Student: The target is NirD, the small subunit of nitrite reductase from Nesterenkonia: MVSTATLEHQAAPWGAEGAEAGTWHTVCDLAELEPLWAEGALIEGIQIAIVRLPDDRVYAVDHWDPRAGANVMARGIVGSAQGQPTLASPIFKQVYDLTTGQCISEEEAPSLRTYPVDVVEGLVRVQV

The starting binder is this nanobody: QVQLVESGGGLVQAGGSLRLSCAASGFSLSEATVNWFRRAPGKEREFVAAIDYLRGWLFYTDSVQGRFTISRDHAKNTVSLQMNSLRPEDTAVYYCAANRLEDGEAKRYWGQGTRVTVSA

Modelled complex:
């Protein structure tokens, strides 16, 4: 698992109590992520699966698999479907679109939460 | 029991072509995301190309785009890397890696590597 990021807070300016914009956390160097491989991270007590693509796009989704009832998504298989990067659950093999968090292999299945990610000066940051 | 074996490396002049092959035993490559990596002398291992397990979506690093083609042959249980318009900078040991699920966890398996030398 990658290191816990430094906490930074940013509040929403317009009346969104409890629904504030999250804080950006530095997670790791981009070079520490293997392409097409999922890594687990713990950020503000939330377990997150982080995926780097070969063109250095990076995605973050919940580690919690709602079908398995466990934090297992970072142990899954990175792939693609319909032109989008995917992450398949290691337990029940349902396939999630990494750009939206939607399950694309089963009808009416729960989604994964996605988290904004950027890369600044070679550092991967996730907004939680 | 699970094994990946690369073949097809060798010495070639710049502008030439080589076809690398990665053969799997003990599991089906149709259920694995397969990557090619390379390590040039004195450098870190770098990503070259990949083909995913579901649809065959293809990824290439920028320096090989348009020159290399990755493909899968389900009948032979192999993944190939066709390398055209080779340059001296492509000189490296090329490794095949396969990501597959084992006991509820993704595991990555590596081949031994095959050496490619591109002379000026």
């Amino acid at each position: 698992m990658v290191s816990t990021a430094t906490l930074e807070h940013q509040a929403a300016p317009w009346g969104a109590e409890g629904a504030e914009a999250g804080t950006w956390h530095t997670v790791c160097d981009l070079a520490e992520l293997e392409p097409l491989w999922a890594e687990g991270a713990l950020i503000e007590g939330i377990q997150i699966a982080i995926v780097r693509l070969p063109d250095d796009r990076v995605y973050a989704v919940d580690h919690w698999d709602p079908r398995a009832g466990a934090n297992v998504m970072a142990r899954g298989i990175v792939g693609s479907a319909q032109g989008q990067p995917t992450l398949a659950s290691p337990i029940f093999k349902q396939v999630y679109d990494l750009t939206t968090g939607q399950c694309i292999s089963e009808e009416e299945a729960p989604s994964l939460r996605t988290y904004p990610v950027d890369v600044v000066e070679g550092l991967v940051r996730v907004q939680v | 029991q699970v094994q990946l074996v690369e073949s097809g490396g060798g010495l070639v002049q710049a502008g030439g072509s080589l076809r690398l092959s990665c053969a799997a035993s003990g599991f089906s490559l149709s259920e694995a995301t397969v990557n090619w990596f390379r390590r040039a002398p004195g450098k870190e291992r770098e990503f070259v190309a990949a083909i995913d397990y579901l649809r065959g979506w293809l990824f290439y690093t920028d320096s090989v785009q348009g020159r290399f083609t990755i493909s899968r042959d389900h009948a032979k249980n192999t993944v190939s890397l066709q390398m055209n318009s080779l340059r001296p900078e492509d000189t490296a040991v090329y490794y095949c890696a396969a990501n597959r699920l084992e006991d509820g966890e993704a595991k990555r398996y590596w081949g031994q590597g095959t050496r490619v030398t591109v002379s000026a």

Where does it sit?

Tutor: Numbering each chain sequentially, the binder's CDR2 lies along the target strand from I77 to A81. CDR3 covers target W37, R75 and P90, while the framework meets target E34, P35 and P54. All structures and changes in binding here are predictions rather than measurements.

Student: Does the K107F candidate bind more tightly than the start?

Tutor: Yes, it is predicted to, and it becomes the template for further mutations. Lysine and phenylalanine at this CDR3 position both only graze target W37. Binder Y53 gains a contact with target V78, but nothing local explains the improvement.

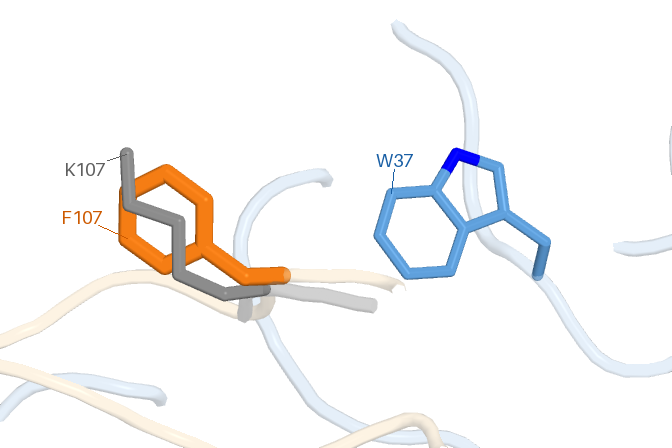
K107F beside target W37, with the old side chain gray, the new one orange and target residues blue. Here and below, any dashes link polar atoms that lie close in one sampled model; the discussion ignores those that don't recur across predictions.

Student: Is Y53L an upgrade or a downgrade?

Tutor: A large predicted downgrade. This CDR2 tyrosine rests against target I77, V78 and G79, and with leucine the binder cannot be placed reliably. A flat ring probably covers that strand better than a branched side chain.

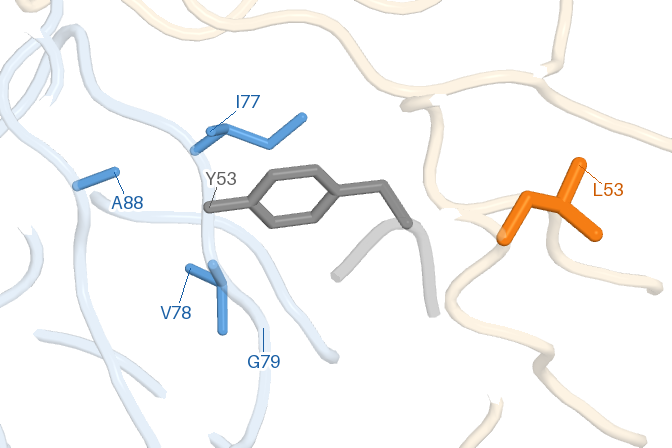
Y53L laid onto the template's pose, near target I77, V78, G79 and A88.

Student: Tighter or looser binding after R55L?

Tutor: Much looser, by prediction. The CDR2 arginine leans on target A81, whereas the leucine candidate has no dependable binding mode. The position may prefer a polar side chain.

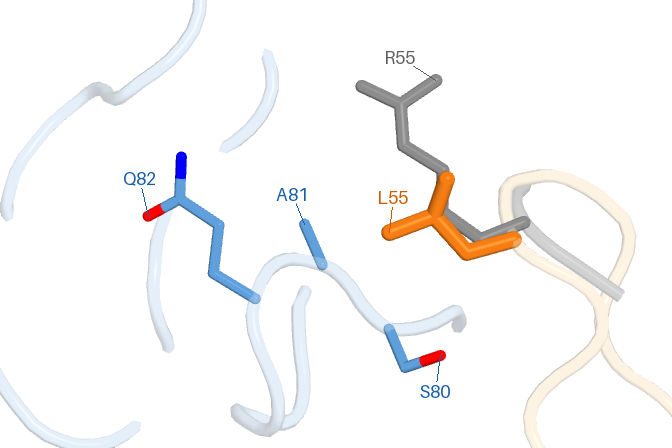
R55L with target S80, A81 and Q82.

Student: Is L54E worse at binding than the template?

Tutor: Yes, it is computed to be far worse. This CDR2 leucine lightly brushes target S80, A81, T86 and V95, and glutamate leaves the docking uncertain. Placing a charge beside the target's valine may be costly.

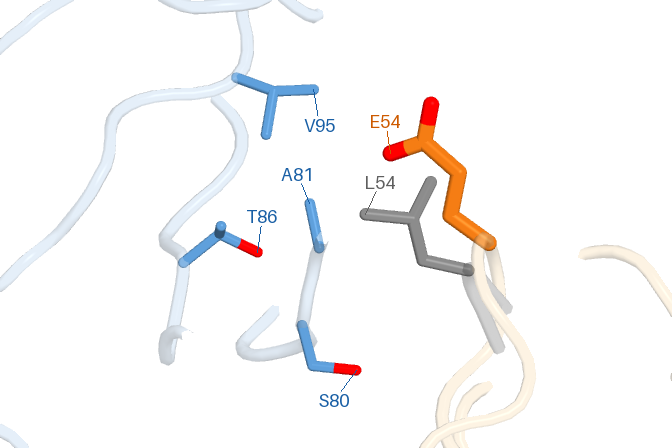
L54E with target S80, A81, T86 and V95.

Student: Does R108V bind more tightly?

Tutor: No, predicted binding is much weaker. In CDR3, the arginine forms a salt bridge with target E34, hydrogen-bonds to the backbone of target P35 and lies against target W37. Valine lacks the reach and polar groups for this, which may be why no convincing complex emerges.

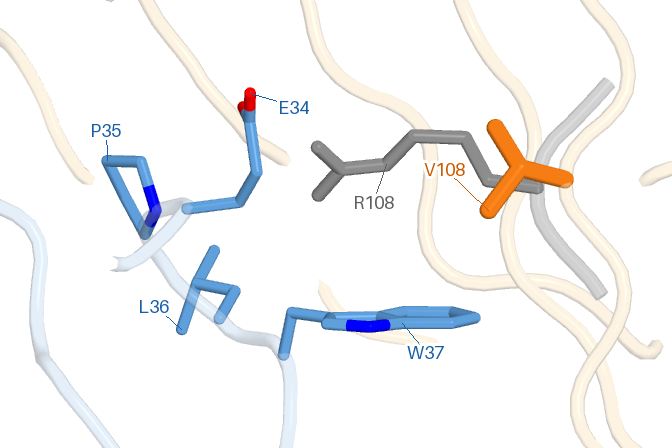
R108V overlaid on the template's pose, beside target E34 through W37.

Student: Is D52S+G104A an upgrade or a downgrade?

Tutor: A steep downgrade in the prediction. Binder D52 hydrogen-bonds to both the backbone and side chain of target S80, while binder G104 skims target R75, P90 and I91. The candidate has no trustworthy placement. Serine might weaken those bonds, or alanine might crowd CDR3, but their effects cannot be separated.

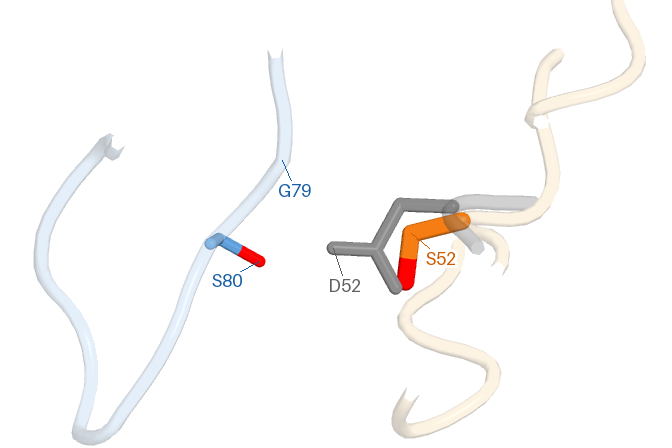
D52S laid onto the template's pose, with target G79 and S80.

Student: Tighter or looser after A106L?

Tutor: Far looser, as modelled. This CDR3 alanine sits against target W37, and its backbone hydrogen-bonds to that of target R75. With leucine the docking is unresolved, perhaps because the extra bulk keeps the backbones apart.

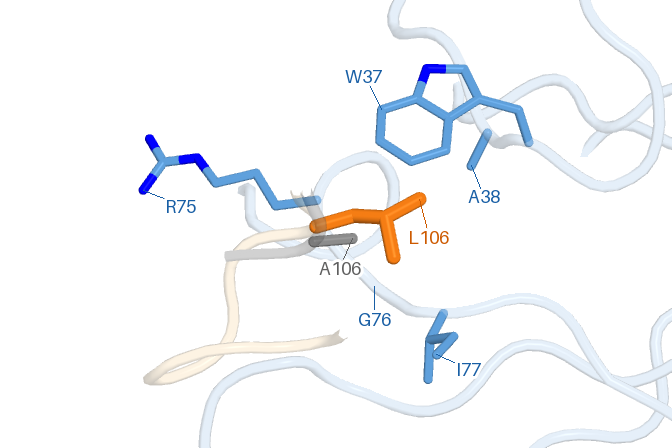
A106L overlaid on the template's pose, near target W37, A38 and R75 through I77.

Student: Is R108W worse than the template?

Tutor: Yes, its predicted binding is much worse, with no reliable arrangement. Tryptophan could in principle stack on target W37, but it cannot replace arginine's salt bridge to target E34. Size alone seems insufficient.

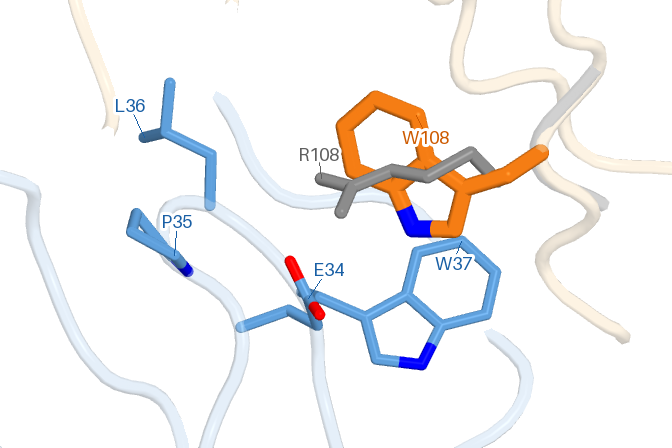
R108W laid onto the template's pose, beside target E34 through W37.

Student: Does R55E bind more tightly?

Tutor: Yes, much more tightly by prediction, and it joins K107F in the template. Glutamate keeps the contact with target A81 and adds a hydrogen bond to the backbone of target Q82. Since leucine fares badly here, the benefit probably comes from that bond or the negative charge, beyond simply removing arginine.

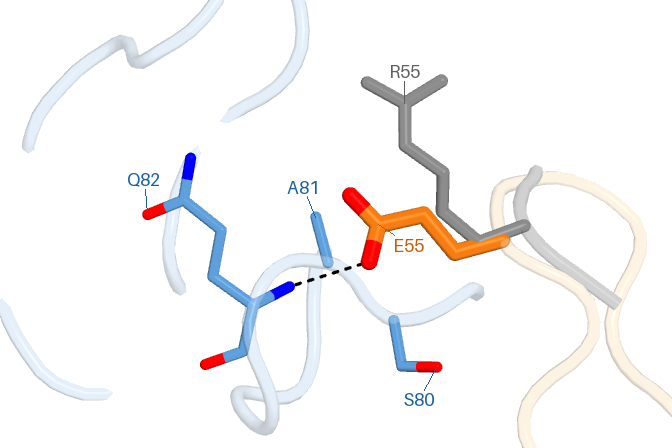
R55E with target S80, A81 and Q82.

Student: Is F59I an upgrade or a downgrade?

Tutor: A predicted downgrade. Both side chains at this CDR2 position touch target L36 and P54, so the contacts do not explain it. The ring may simply fit that nonpolar patch more closely.

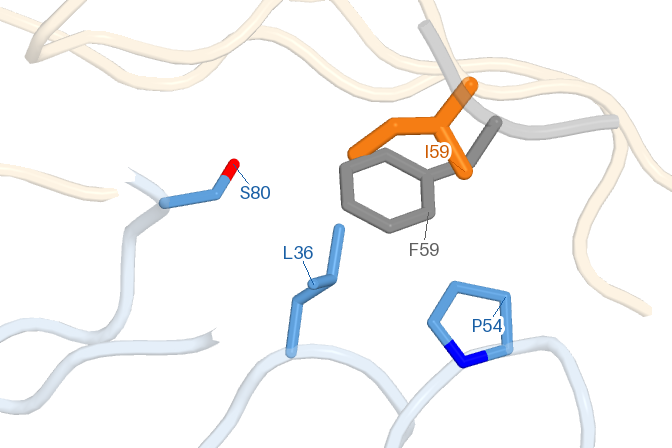
F59I with target L36, P54 and S80.

Student: Tighter or looser after D52E+F107K?

Tutor: Tighter, as computed, so this is the new template. Binder E52 still lies against target G79 and S80, keeping the hydrogen bond to the serine's backbone but losing the one to its side chain. Binder position 107 returns to lysine, still just grazing target W37, and binder W57 now reaches target Q82. CDR2 may settle better, though neither mutation can be credited alone.

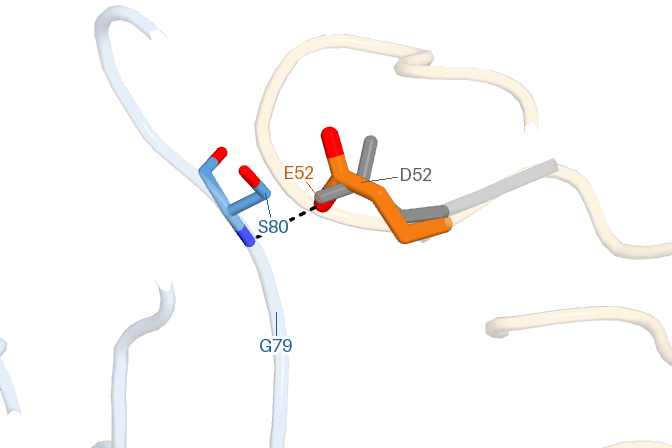
D52E with target G79 and S80.

Student: Is Y53W+W57F worse at binding?

Tutor: Yes, far worse in the prediction. Tryptophan at binder position 53 loses tyrosine's steady hold on target I77 through G79, and phenylalanine at 57 keeps target S80 but gives up Q82 and G83. Binder A106 also loses target I77. Gains elsewhere, including a hydrogen bond from binder T33 to the backbone of target V78, apparently do not compensate. Either mutation, or both, could be responsible.

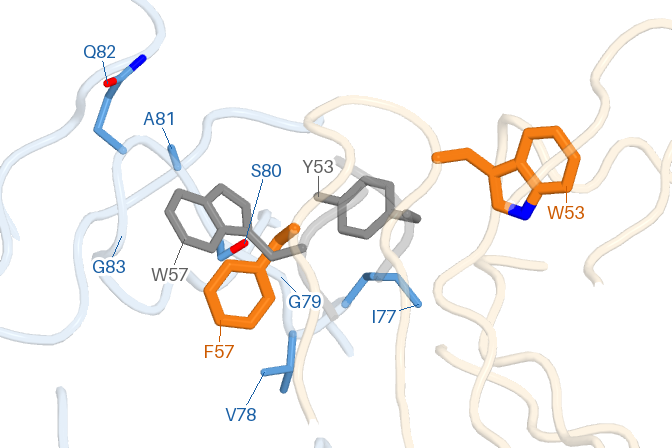
Y53W+W57F along target I77 through G83.

Student: Does L101T bind more tightly?

Tutor: No, binding is expected to be much weaker. The CDR3 leucine nestles among target G76, I77, P90 and K93, of which threonine retains only P90. Some contacts appear elsewhere, but binder N99 loses its hydrogen bond to the backbone of target L36, and binder A106 leaves target I77. Threonine seems too short and polar to fill the space.

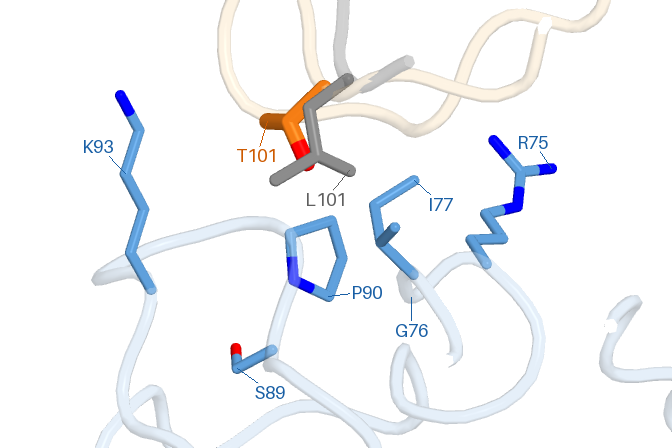
L101T among target R75, G76, I77, S89, P90 and K93.

Student: Is R100Y an upgrade or a downgrade?

Tutor: Neither; the prediction is a sideways move, and the template stays. Both residues make only glancing contact with target I77, suggesting a peripheral CDR3 position. Binder L101 loses touch with target G76 at no evident cost.

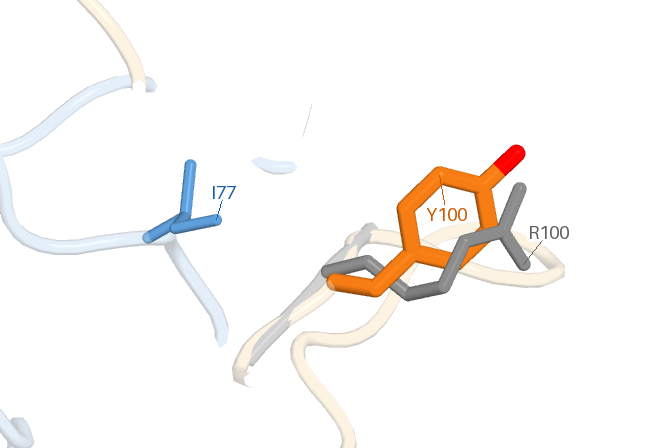
R100Y beside target I77.

Student: Tighter or looser after R108N?

Tutor: Looser, as modelled. Asparagine stays against target W37 but loses the salt bridge to target E34 and the hydrogen bond to target P35. The bond from binder N99 to target L36 also goes. Together with valine and tryptophan, this suggests that arginine's charge and reach matter.

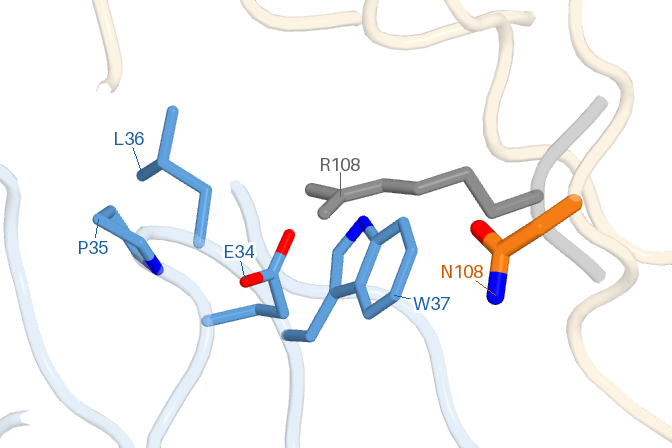
R108N with target E34 through W37.

Student: Is L54Q worse than the template?

Tutor: Yes, predicted binding is worse. In this template leucine rests on target V95, which glutamine only brushes, along with nearby residues. Binder E52 and E55 gain interactions with target S80, but binder W57 loses target Q82. As with glutamate, polarity seems a poor match here.

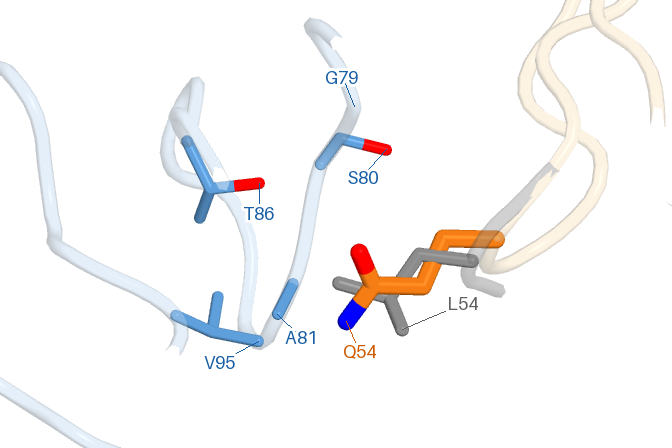
L54Q with target G79, S80, A81, T86 and V95.

Student: Does S28T bind more tightly?

Tutor: No, predicted binding is essentially unchanged, and serine stays. Neither residue at this CDR1 position makes lasting contact with the target, so the added methyl group probably has little to act on.

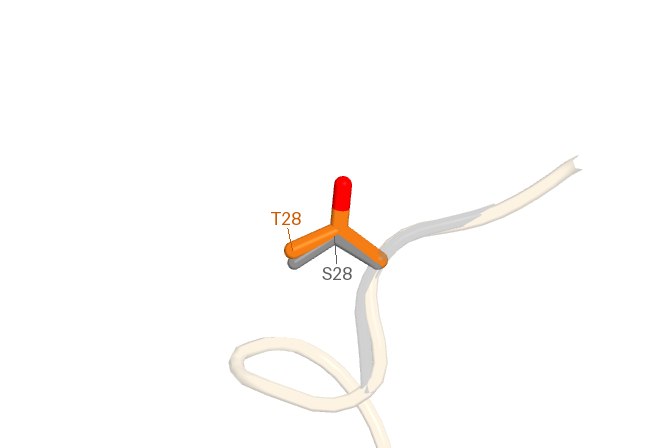
S28T, with no target residue close enough to be drawn.

Student: Which design is best overall?

Tutor: The one carrying D52E+R55E, with binder position 107 back at lysine. It is predicted to bind far better than the start, with a confidently modelled interface: QVQLVESGGGLVQAGGSLRLSCAASGFSLSEATVNWFRRAPGKEREFVAAIEYLEGWLFYTDSVQGRFTISRDHAKNTVSLQMNSLRPEDTAVYYCAANRLEDGEAKRYWGQGTRVTVSA

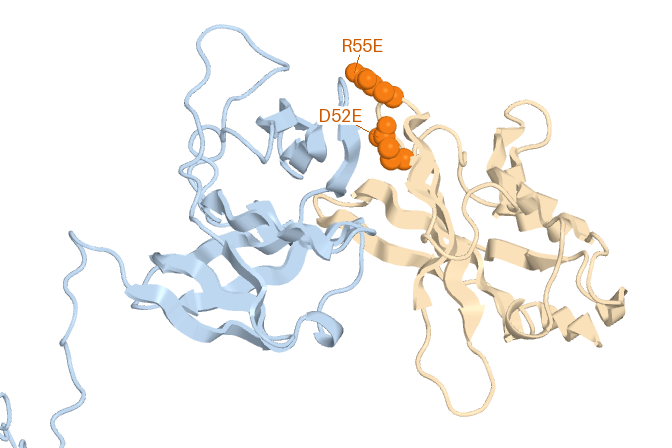
The whole final complex, with the target pale blue, the binder pale orange and the D52E+R55E side chains as orange spheres.

Student: What does this target want from a binder?

Tutor: Along the target stretch from I77 to G83, the predictions favor a CDR2 with glutamates at 52 and 55 that hydrogen-bond to the target backbone, plus tyrosine at 53. They support keeping binder W57 too, although 52 and 57 change only in paired mutations. They also favor nonpolar contacts: binder L54 on target V95, binder F59 on target L36 and P54, and binder L101 between target I77 and P90. Beside target W37, they prefer a small residue at binder position 106 and an arginine at 108 that reaches target E34.

On the binder, they argue against leucine at 53 or 55, polar replacements at 54 or 101, isoleucine at 59, bulk at 106 and neutral residues at 108. The mutations at binder positions 28 and 100 make little predicted difference.